# Redesigning a nanobody against ribosome-binding factor A

A site that mixes greasy side chains, charged groups and exposed backbone poses an awkward chemical problem. A binder has to cover the nonpolar surface without leaving the polar groups stripped of water and unpaired. Ribosome-binding factor A from Mycoplasmatota offered such a site, built from helices, strands and loops, and the binder was a nanobody. The structures here were predicted, and every binding outcome was computed from them rather than measured.

Target sequence: MSSYKKERLENQITYILNSTILTEIENPIVKLGQVTYVKLSPDFGVAKVFLDCLDRKQITKVVNAFKKTISVFKTALSKQLTIRKVPHLHFVVDMAIDNALAIDAILNEIKNENNS

Starting nanobody: QVQLQESGGGLVMTGGSLRLSCAVSGRTDSLNFVAWFRQAPGKEREFVSGMILFSGTTYSADSVKDRFTISRDKTKNTVYLQMNSLKPEDTAVYYCAASERYLGLFPGLPERYAYWGQGTQVTVSS

Here is the predicted structure of the unmutated complex.
Amino acid sequence: MSSYKKERLENQITYILNSTILTEIENPIVKLGQVTYVKLSPDFGVAKVFLDCLDRKQITKVVNAFKKTISVFKTALSKQLTIRKVPHLHFVVDMAIDNALAIDAILNEIKNENNS
Amino acid sequence: QVQLQESGGGLVMTGGSLRLSCAVSGRTDSLNFVAWFRQAPGKEREFVSGMILFSGTTYSADSVKDRFTISRDKTKNTVYLQMNSLKPEDTAVYYCAASERYLGLFPGLPERYAYWGQGTQVTVSS
Repeated sequence: MSSYKKERLENQITYILNSTILTEIENPIVKLGQVTYVKLSPDFGVAKVFLDCLDRKQITKVVNAFKKTISVFKTALSKQLTIRKVPHLHFVVDMAIDNALAIDAILNEIKNENNS
Repeated sequence: QVQLQESGGGLVMTGGSLRLSCAVSGRTDSLNFVAWFRQAPGKEREFVSGMILFSGTTYSADSVKDRFTISRDKTKNTVYLQMNSLKPEDTAVYYCAASERYLGLFPGLPERYAYWGQGTQVTVSS
């Protein structure tokens, strides 16, 4: 399959999952989360779902709540996607944000060391 | 990479209208979310309006919700901010920002945006 079709499906899944958080989820911990992007495996059998939340101290709690709510997300995908099989969902932390924050902290520490 | 260039700023009277443009160039197919932020002197950068590029769904801050509209022309890779019923408190530098990530549930965090324009000044006189 071309990269265009894979990326379009990844975007479609991202949109559906975030809409599900807004409209179908009652769990207050899940409502703290956001799906930032999705990566499909080459065979489209697995969707790695990257999560963020407003307060990153709660990210582990949010990921666990998403895992416990997986059936609602799978049902939403099966109703709205035109593909034959809904991919298996694997919820993970979006760590790119944490890496950017860590780089900023290191740069600030270097400035402070130069002042001393 | 992605480059953003704002235009359309200027001086306008209270009650007037202005349309800002954000020309998006480079690897534009990787983007998922575009937003407008603004910053008045001595204040923090604040979210104005944003759009999910995949669906066209939009979000606006409460203070501008009924006056400002974000839109897009896909053929020109340009995002617009239509600003109506302008007030002196709308005076600020307006920035276009973009992310490869979906940000629709929490669009107001500037540190989540990887790409920024240089800004365009909007001044609303009484």

Residues are numbered sequentially along each chain, without an antibody numbering scheme, and all mutations are in the nanobody. In the starting model, its CDR2 loop rested on the target helix carrying N11, Q12 and Y15, while CDR3 ran along the target strand from Q34 to Y37. That design was the first lead, and each mutant was made from, and compared with, the lead at the time.

1. F54L + R112S was predicted to weaken binding sharply. The nanobody's F54, in CDR2, had lain against target N11, Q12 and Y15, while its R112, in CDR3, had formed a salt bridge with target D52. The mutant could not be placed confidently. Losing the ring, the charge or both may have been responsible.

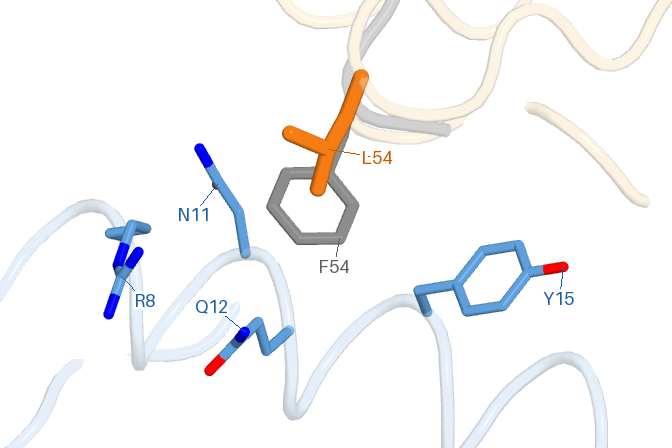
F54L beside target R8, N11, Q12 and Y15, with the old side chain gray, the new one orange and target residues blue. Here and below, any dashes link polar atoms that lie close in one sampled model; a bond that most other predictions lack is treated as absent in the text.

2. Y102P + F106Y was a far poorer predicted binder, with no reliable pose. In CDR3, Y102 had made a backbone-to-backbone hydrogen bond with target T36, and F106 had nestled against the target's L32 to Q34, C53 and L54. Proline lacks a backbone NH and could disrupt the strand pairing, while tyrosine brings a hydroxyl that may have lacked a partner.

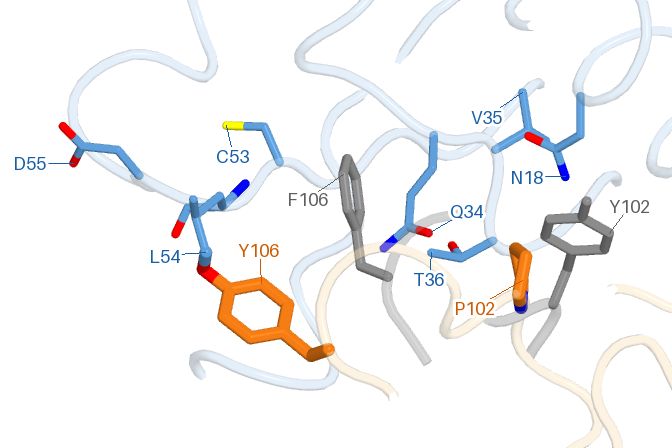
Y102P + F106Y with target N18, Q34, V35, T36, C53 and L54.

3. With F106M + R112K, the modelled interface deteriorated badly. Methionine is still hydrophobic and lysine still positive, but neither copies the flat shape of the group it replaced. F106's fit against target L54 and R112's bond to the backbone of target C53 may have relied on those shapes, though there was no dependable pose to inspect.

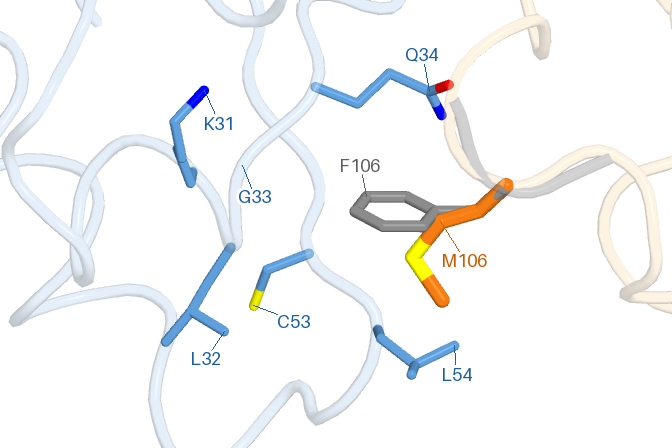
F106M, overlaid on the earlier design's pose, with target L32, G33, Q34, C53 and L54.

4. D29E + Y102N was predicted to strengthen binding and became the current lead. In CDR1, D29 had sat close to the like charge of target E7, whereas E29 made no steady contact. N102 gave up the tyrosine's packing on target N18 and Q34 but kept contact with T14 and the backbone bond to T36. The nanobody's F54 also slipped off target Y15. Relief of repulsion could explain the gain, although neither mutation was tested alone.

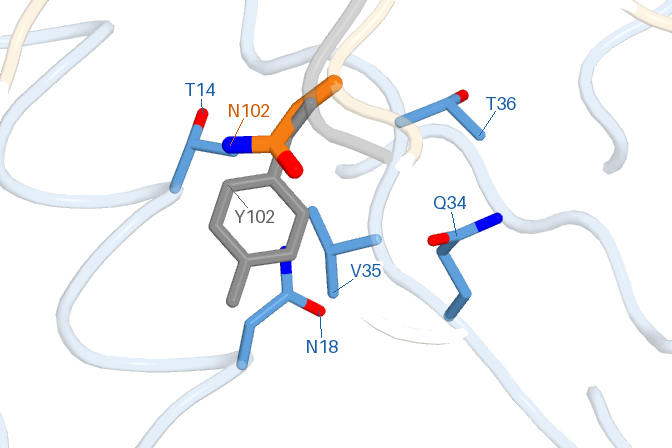
Y102N among target T14, N18, Q34, V35 and T36.

5. R101Y + F106L was predicted to be severely damaging and left the pose uncertain. R101, in CDR3, had stretched over target T36 and Y37 and paired with D94, a salt bridge that tyrosine cannot make. Leucine also offered less surface than F106 to the patch around target L54, so either mutation could have contributed.

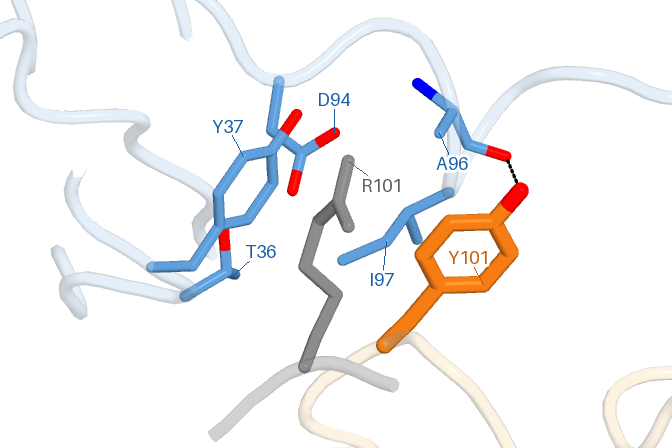
R101Y near target T36, Y37, D94, A96 and I97.

6. N102F + G104R gave a much poorer predicted binder that could not be positioned with confidence. Both CDR3 residues had bonded to the target strand through their backbones, N102 to T36 and G104 to Q34. Arginine may have crowded the strand or restricted a bend that glycine allowed. Bulk alone at nanobody position 102 was a weak explanation, since tyrosine had fitted there.

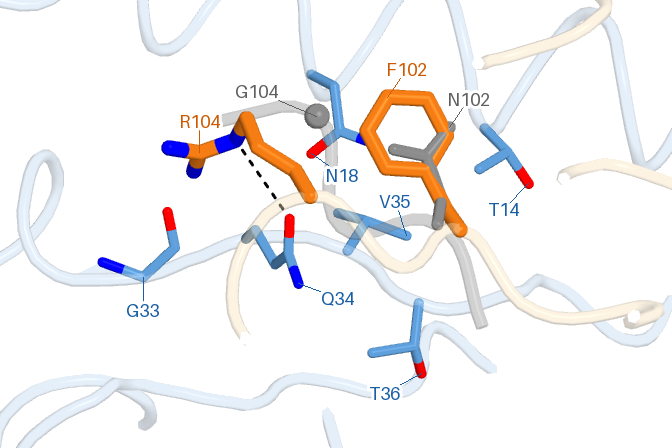
N102F + G104R beside target T14, N18, Q34, V35 and T36.

7. For L105Q + F106Q, predicted binding fell steeply and no trustworthy pose emerged. L105, in CDR3, had packed against target N18, I21, L22 and Q34, with F106 covering L32 and L54 next door. Two polar amides were probably poor substitutes on so much nonpolar surface.

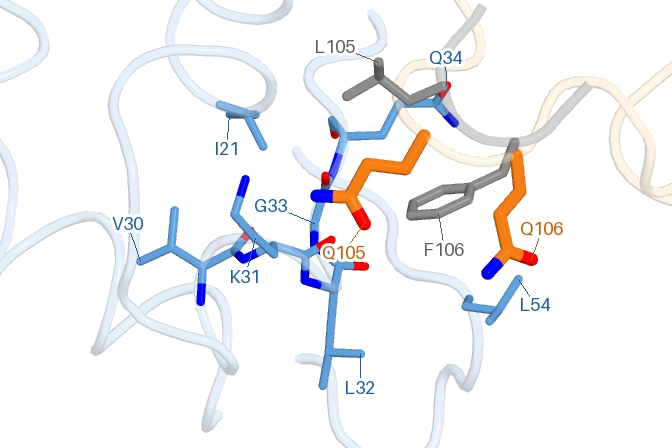
L105Q + F106Q, superimposed on the earlier design's pose, with target I21, L32, Q34 and L54.

8. F54W + R112V improved the modelled interface and became the current lead. The larger ring of W54 reached target Y15 as well as N11 and Q12. V112 surrendered the salt bridge to target D52 and only grazed A96, I97 and A100. The pose also shifted: the nanobody's R27 gained a salt bridge with target E7, and its E29 and R101 gained hydrogen bonds to N11 and Y37, respectively. Meanwhile G104 lost its bond to target Q34, and L105 left target N18 to lie against D52, C53 and L54. The gain may have come from this rearrangement as a whole.

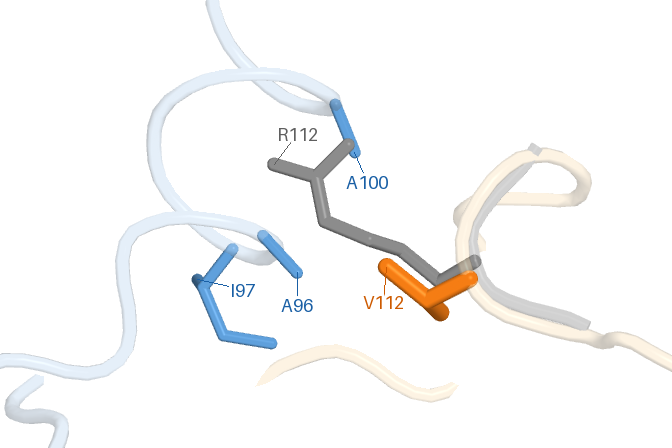
R112V, with the old binder laid onto the new pose, beside target A96, I97 and A100.

9. E29D + L109D was predicted to weaken binding greatly, and no convincing pose was found. E29 had touched target Y4 and bonded to N11 through its backbone, while L109, in CDR3, had rested on target A100, L101 and D104. Aspartate at nanobody position 109 would put a negative charge beside D104, and restoring D29 might have revived the repulsion from target E7.

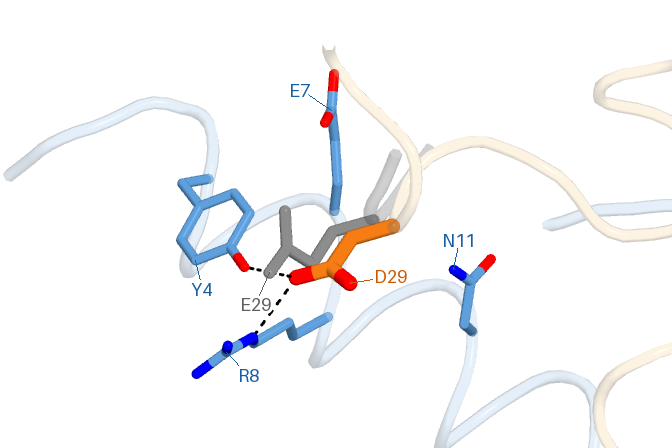
E29D near target Y4, E7, R8 and N11.

10. S30R + V112I was predicted to be tolerated, with essentially no change, so the current lead stayed. In CDR1, R30 added a salt bridge to target E7, which serine had merely touched, and I112 packed more fully on target I97 and A100. The contacts did not explain why these additions brought no advantage.

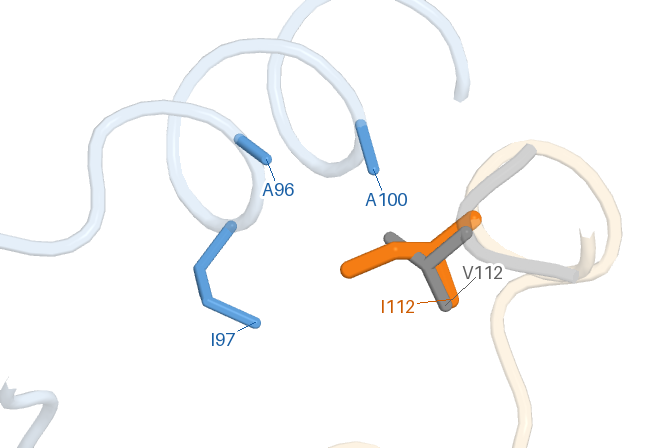
V112I next to target A96, I97 and A100.

11. Under E100D + L105P, the modelled interface deteriorated substantially. The nanobody's E100, in CDR3, had only brushed the target, as did D100. P105 kept contact with target Q34 but lost the leucine's packing on D52, C53 and L54, plausibly the larger cost. Elsewhere, the nanobody's R101 lost packing on target D94, and its E111 on target I103.

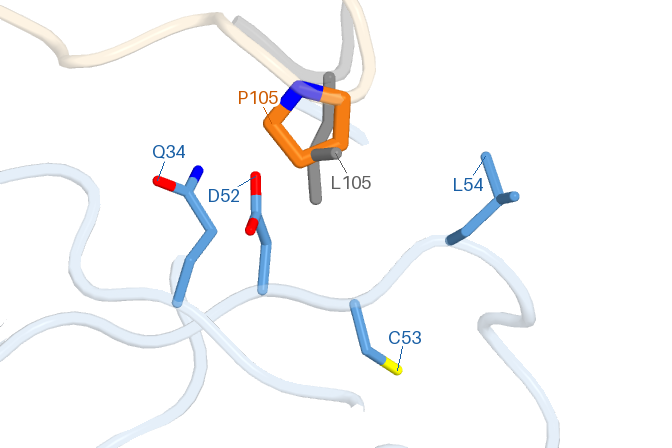
L105P with target Q34, D52, C53 and L54.

12. L31F + F106M was a poorer predicted binder. In CDR1, L31's backbone hydrogen bond to target N11 gave way to a glancing contact. M106 still reached target L54, I97 and L101, but missed D52, C53 and R56, which the phenylalanine had also covered. New packing between the nanobody's E100 and target Y37 apparently did not compensate.

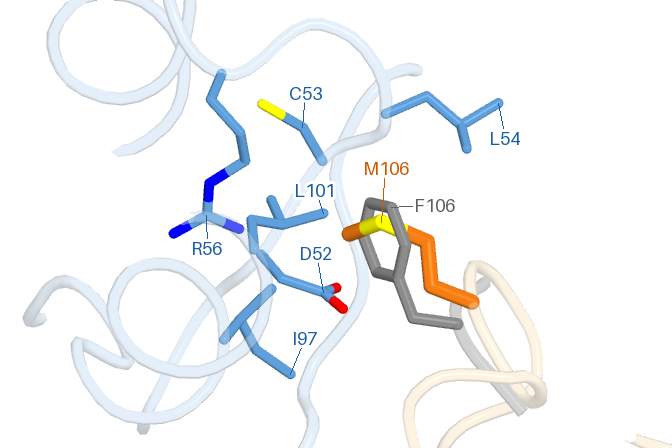
F106M among target D52, C53, L54, R56, I97 and L101.

13. N102G + L109D was predicted to be highly damaging, with no credible placement. N102 had made backbone bonds to target Q34 and T36. Glycine could make those too, but might have loosened the loop. As in mutant 9, aspartate also replaced the leucine lying on target A100, L101 and D104, making L109D a shared but unproven suspect.

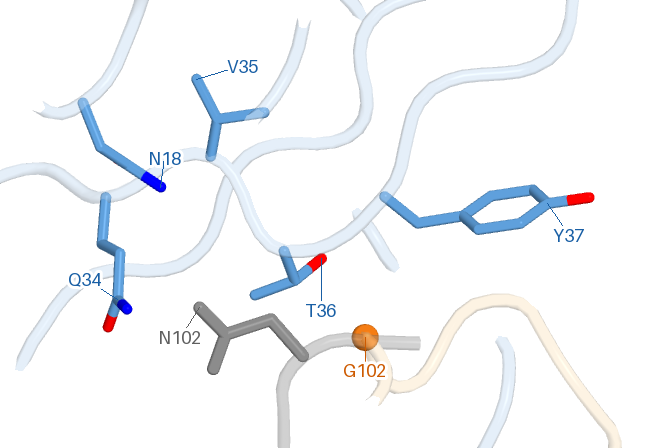
N102G alongside target N18, Q34, V35, T36 and Y37.

14. R101M + L109E lowered predicted binding drastically and left the pose unresolved. Methionine could imitate the arginine's nonpolar stem, but not its hydrogen bond to target Y37 or salt bridge to D94. Glutamate in place of L109 again offered an acid to a surface bearing target D104.

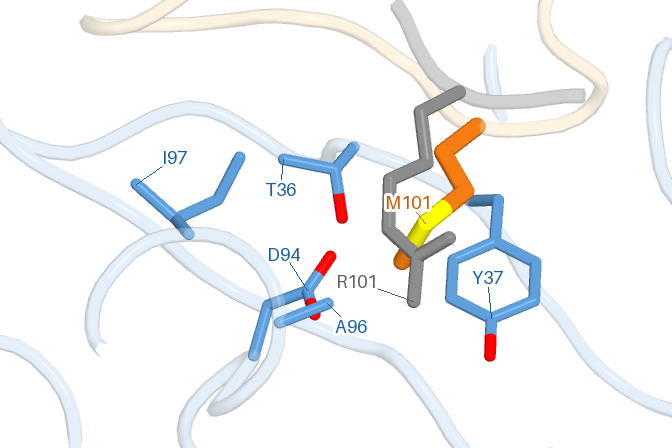
R101M, placed on the earlier design's pose, with target T36, Y37, D94 and I97.

15. S30G + G104W produced a far poorer predicted binder. G30 retained only a faint touch on target E7, where serine had packed. W104 added packing on target N18 and Q34, but the nanobody's W54 lost contact with target N11. Accommodating the new ring may have disturbed the fit elsewhere, or glycine may have slackened CDR1.

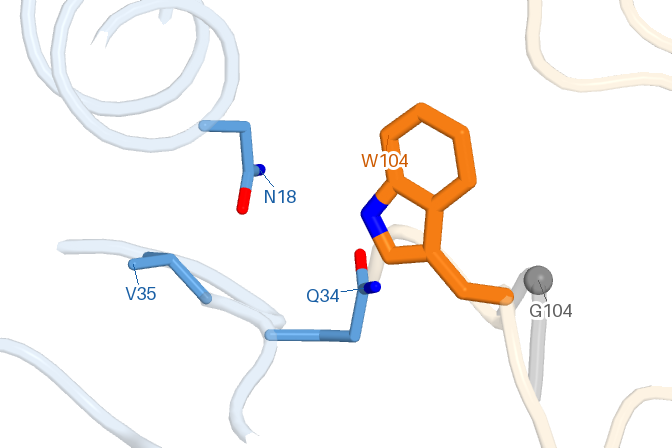
G104W beside target N18, Q34 and V35.

16. N32Y + E100K was predicted to be advantageous and became the current lead. In CDR1, Y32 packed on target N11 and T14, which asparagine had scarcely reached, and K100 settled against target Y37. The nanobody's N102 gained a hydrogen bond to the backbone of target V35, and its E111 no longer sat near the like charge of target D104, although R101 lost its bond to target Y37. Fuller packing on both helix and strand was a plausible cause.

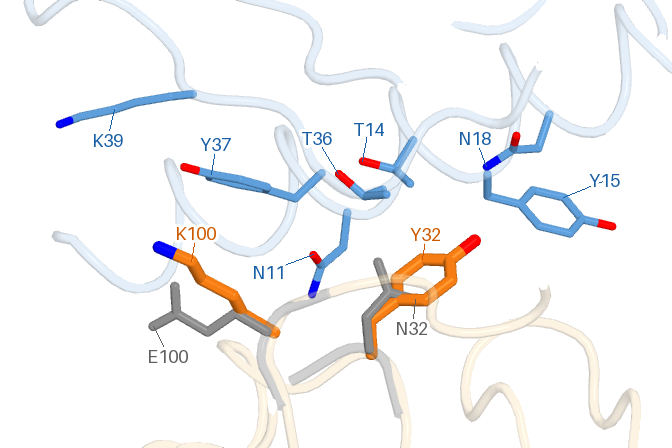
N32Y + E100K with target N11, T14, Y15, T36, Y37 and K39.

17. K100L + G104N was predicted to weaken binding and was not kept. L100 still packed on target Y37, and N104 made a hydrogen bond to target Q34. The nanobody's N102, however, traded its backbone bond and packing at Q34 for a different hydrogen bond, and lost its bond to target V35. The new amide may have competed with N102 for the strand.

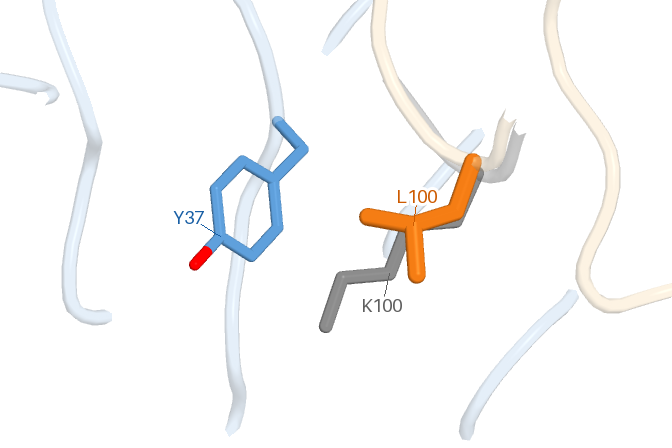
K100L against target Y37.

The best design overall was mutant 16, carrying D29E + N32Y + F54W + E100K + Y102N + R112V. It was a far better predicted binder than the starting nanobody, with a confidently modelled interface.

Final nanobody: QVQLQESGGGLVMTGGSLRLSCAVSGRTESLYFVAWFRQAPGKEREFVSGMILWSGTTYSADSVKDRFTISRDKTKNTVYLQMNSLKPEDTAVYYCAASKRNLGLFPGLPEVYAYWGQGTQVTVSS

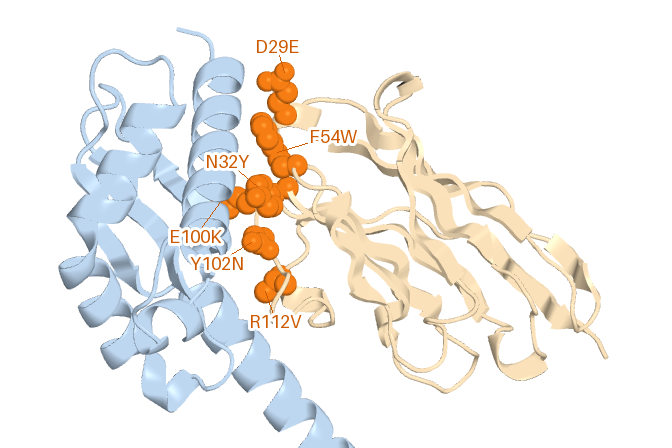
The final complex, with the target pale blue, the nanobody pale orange and side chains that differ from the start shown as orange spheres.

Because mutations always came in pairs, the preferences of single positions remained inferences. Along the target's first helix, the predictions favored aromatic rings at nanobody positions 32 and 54, covering target N11, Q12, T14 and Y15, with R27 pairing with target E7. Along the strand, they favored K100 on target Y37, R101 reaching target D94, and N102 hydrogen bonding to target Q34, V35 and T36. Keeping glycine at nanobody position 104 appeared safest, since every mutant with a side chain there fared worse.

On the surface spanning target L54, I97, A100 and L101, the predictions favored hydrophobic side chains: L105, the phenyl ring of F106, and L109, with valine or isoleucine acceptable at nanobody position 112. They disfavored mutants that replaced F106 or R101, put proline or glycine at position 102, put proline or glutamine at 105, or brought an acid at 109 toward target D104. Extra contacts alone were not enough, and the predictions favored designs that filled out the packing while preserving the hydrogen bonds from N102 to the target strand.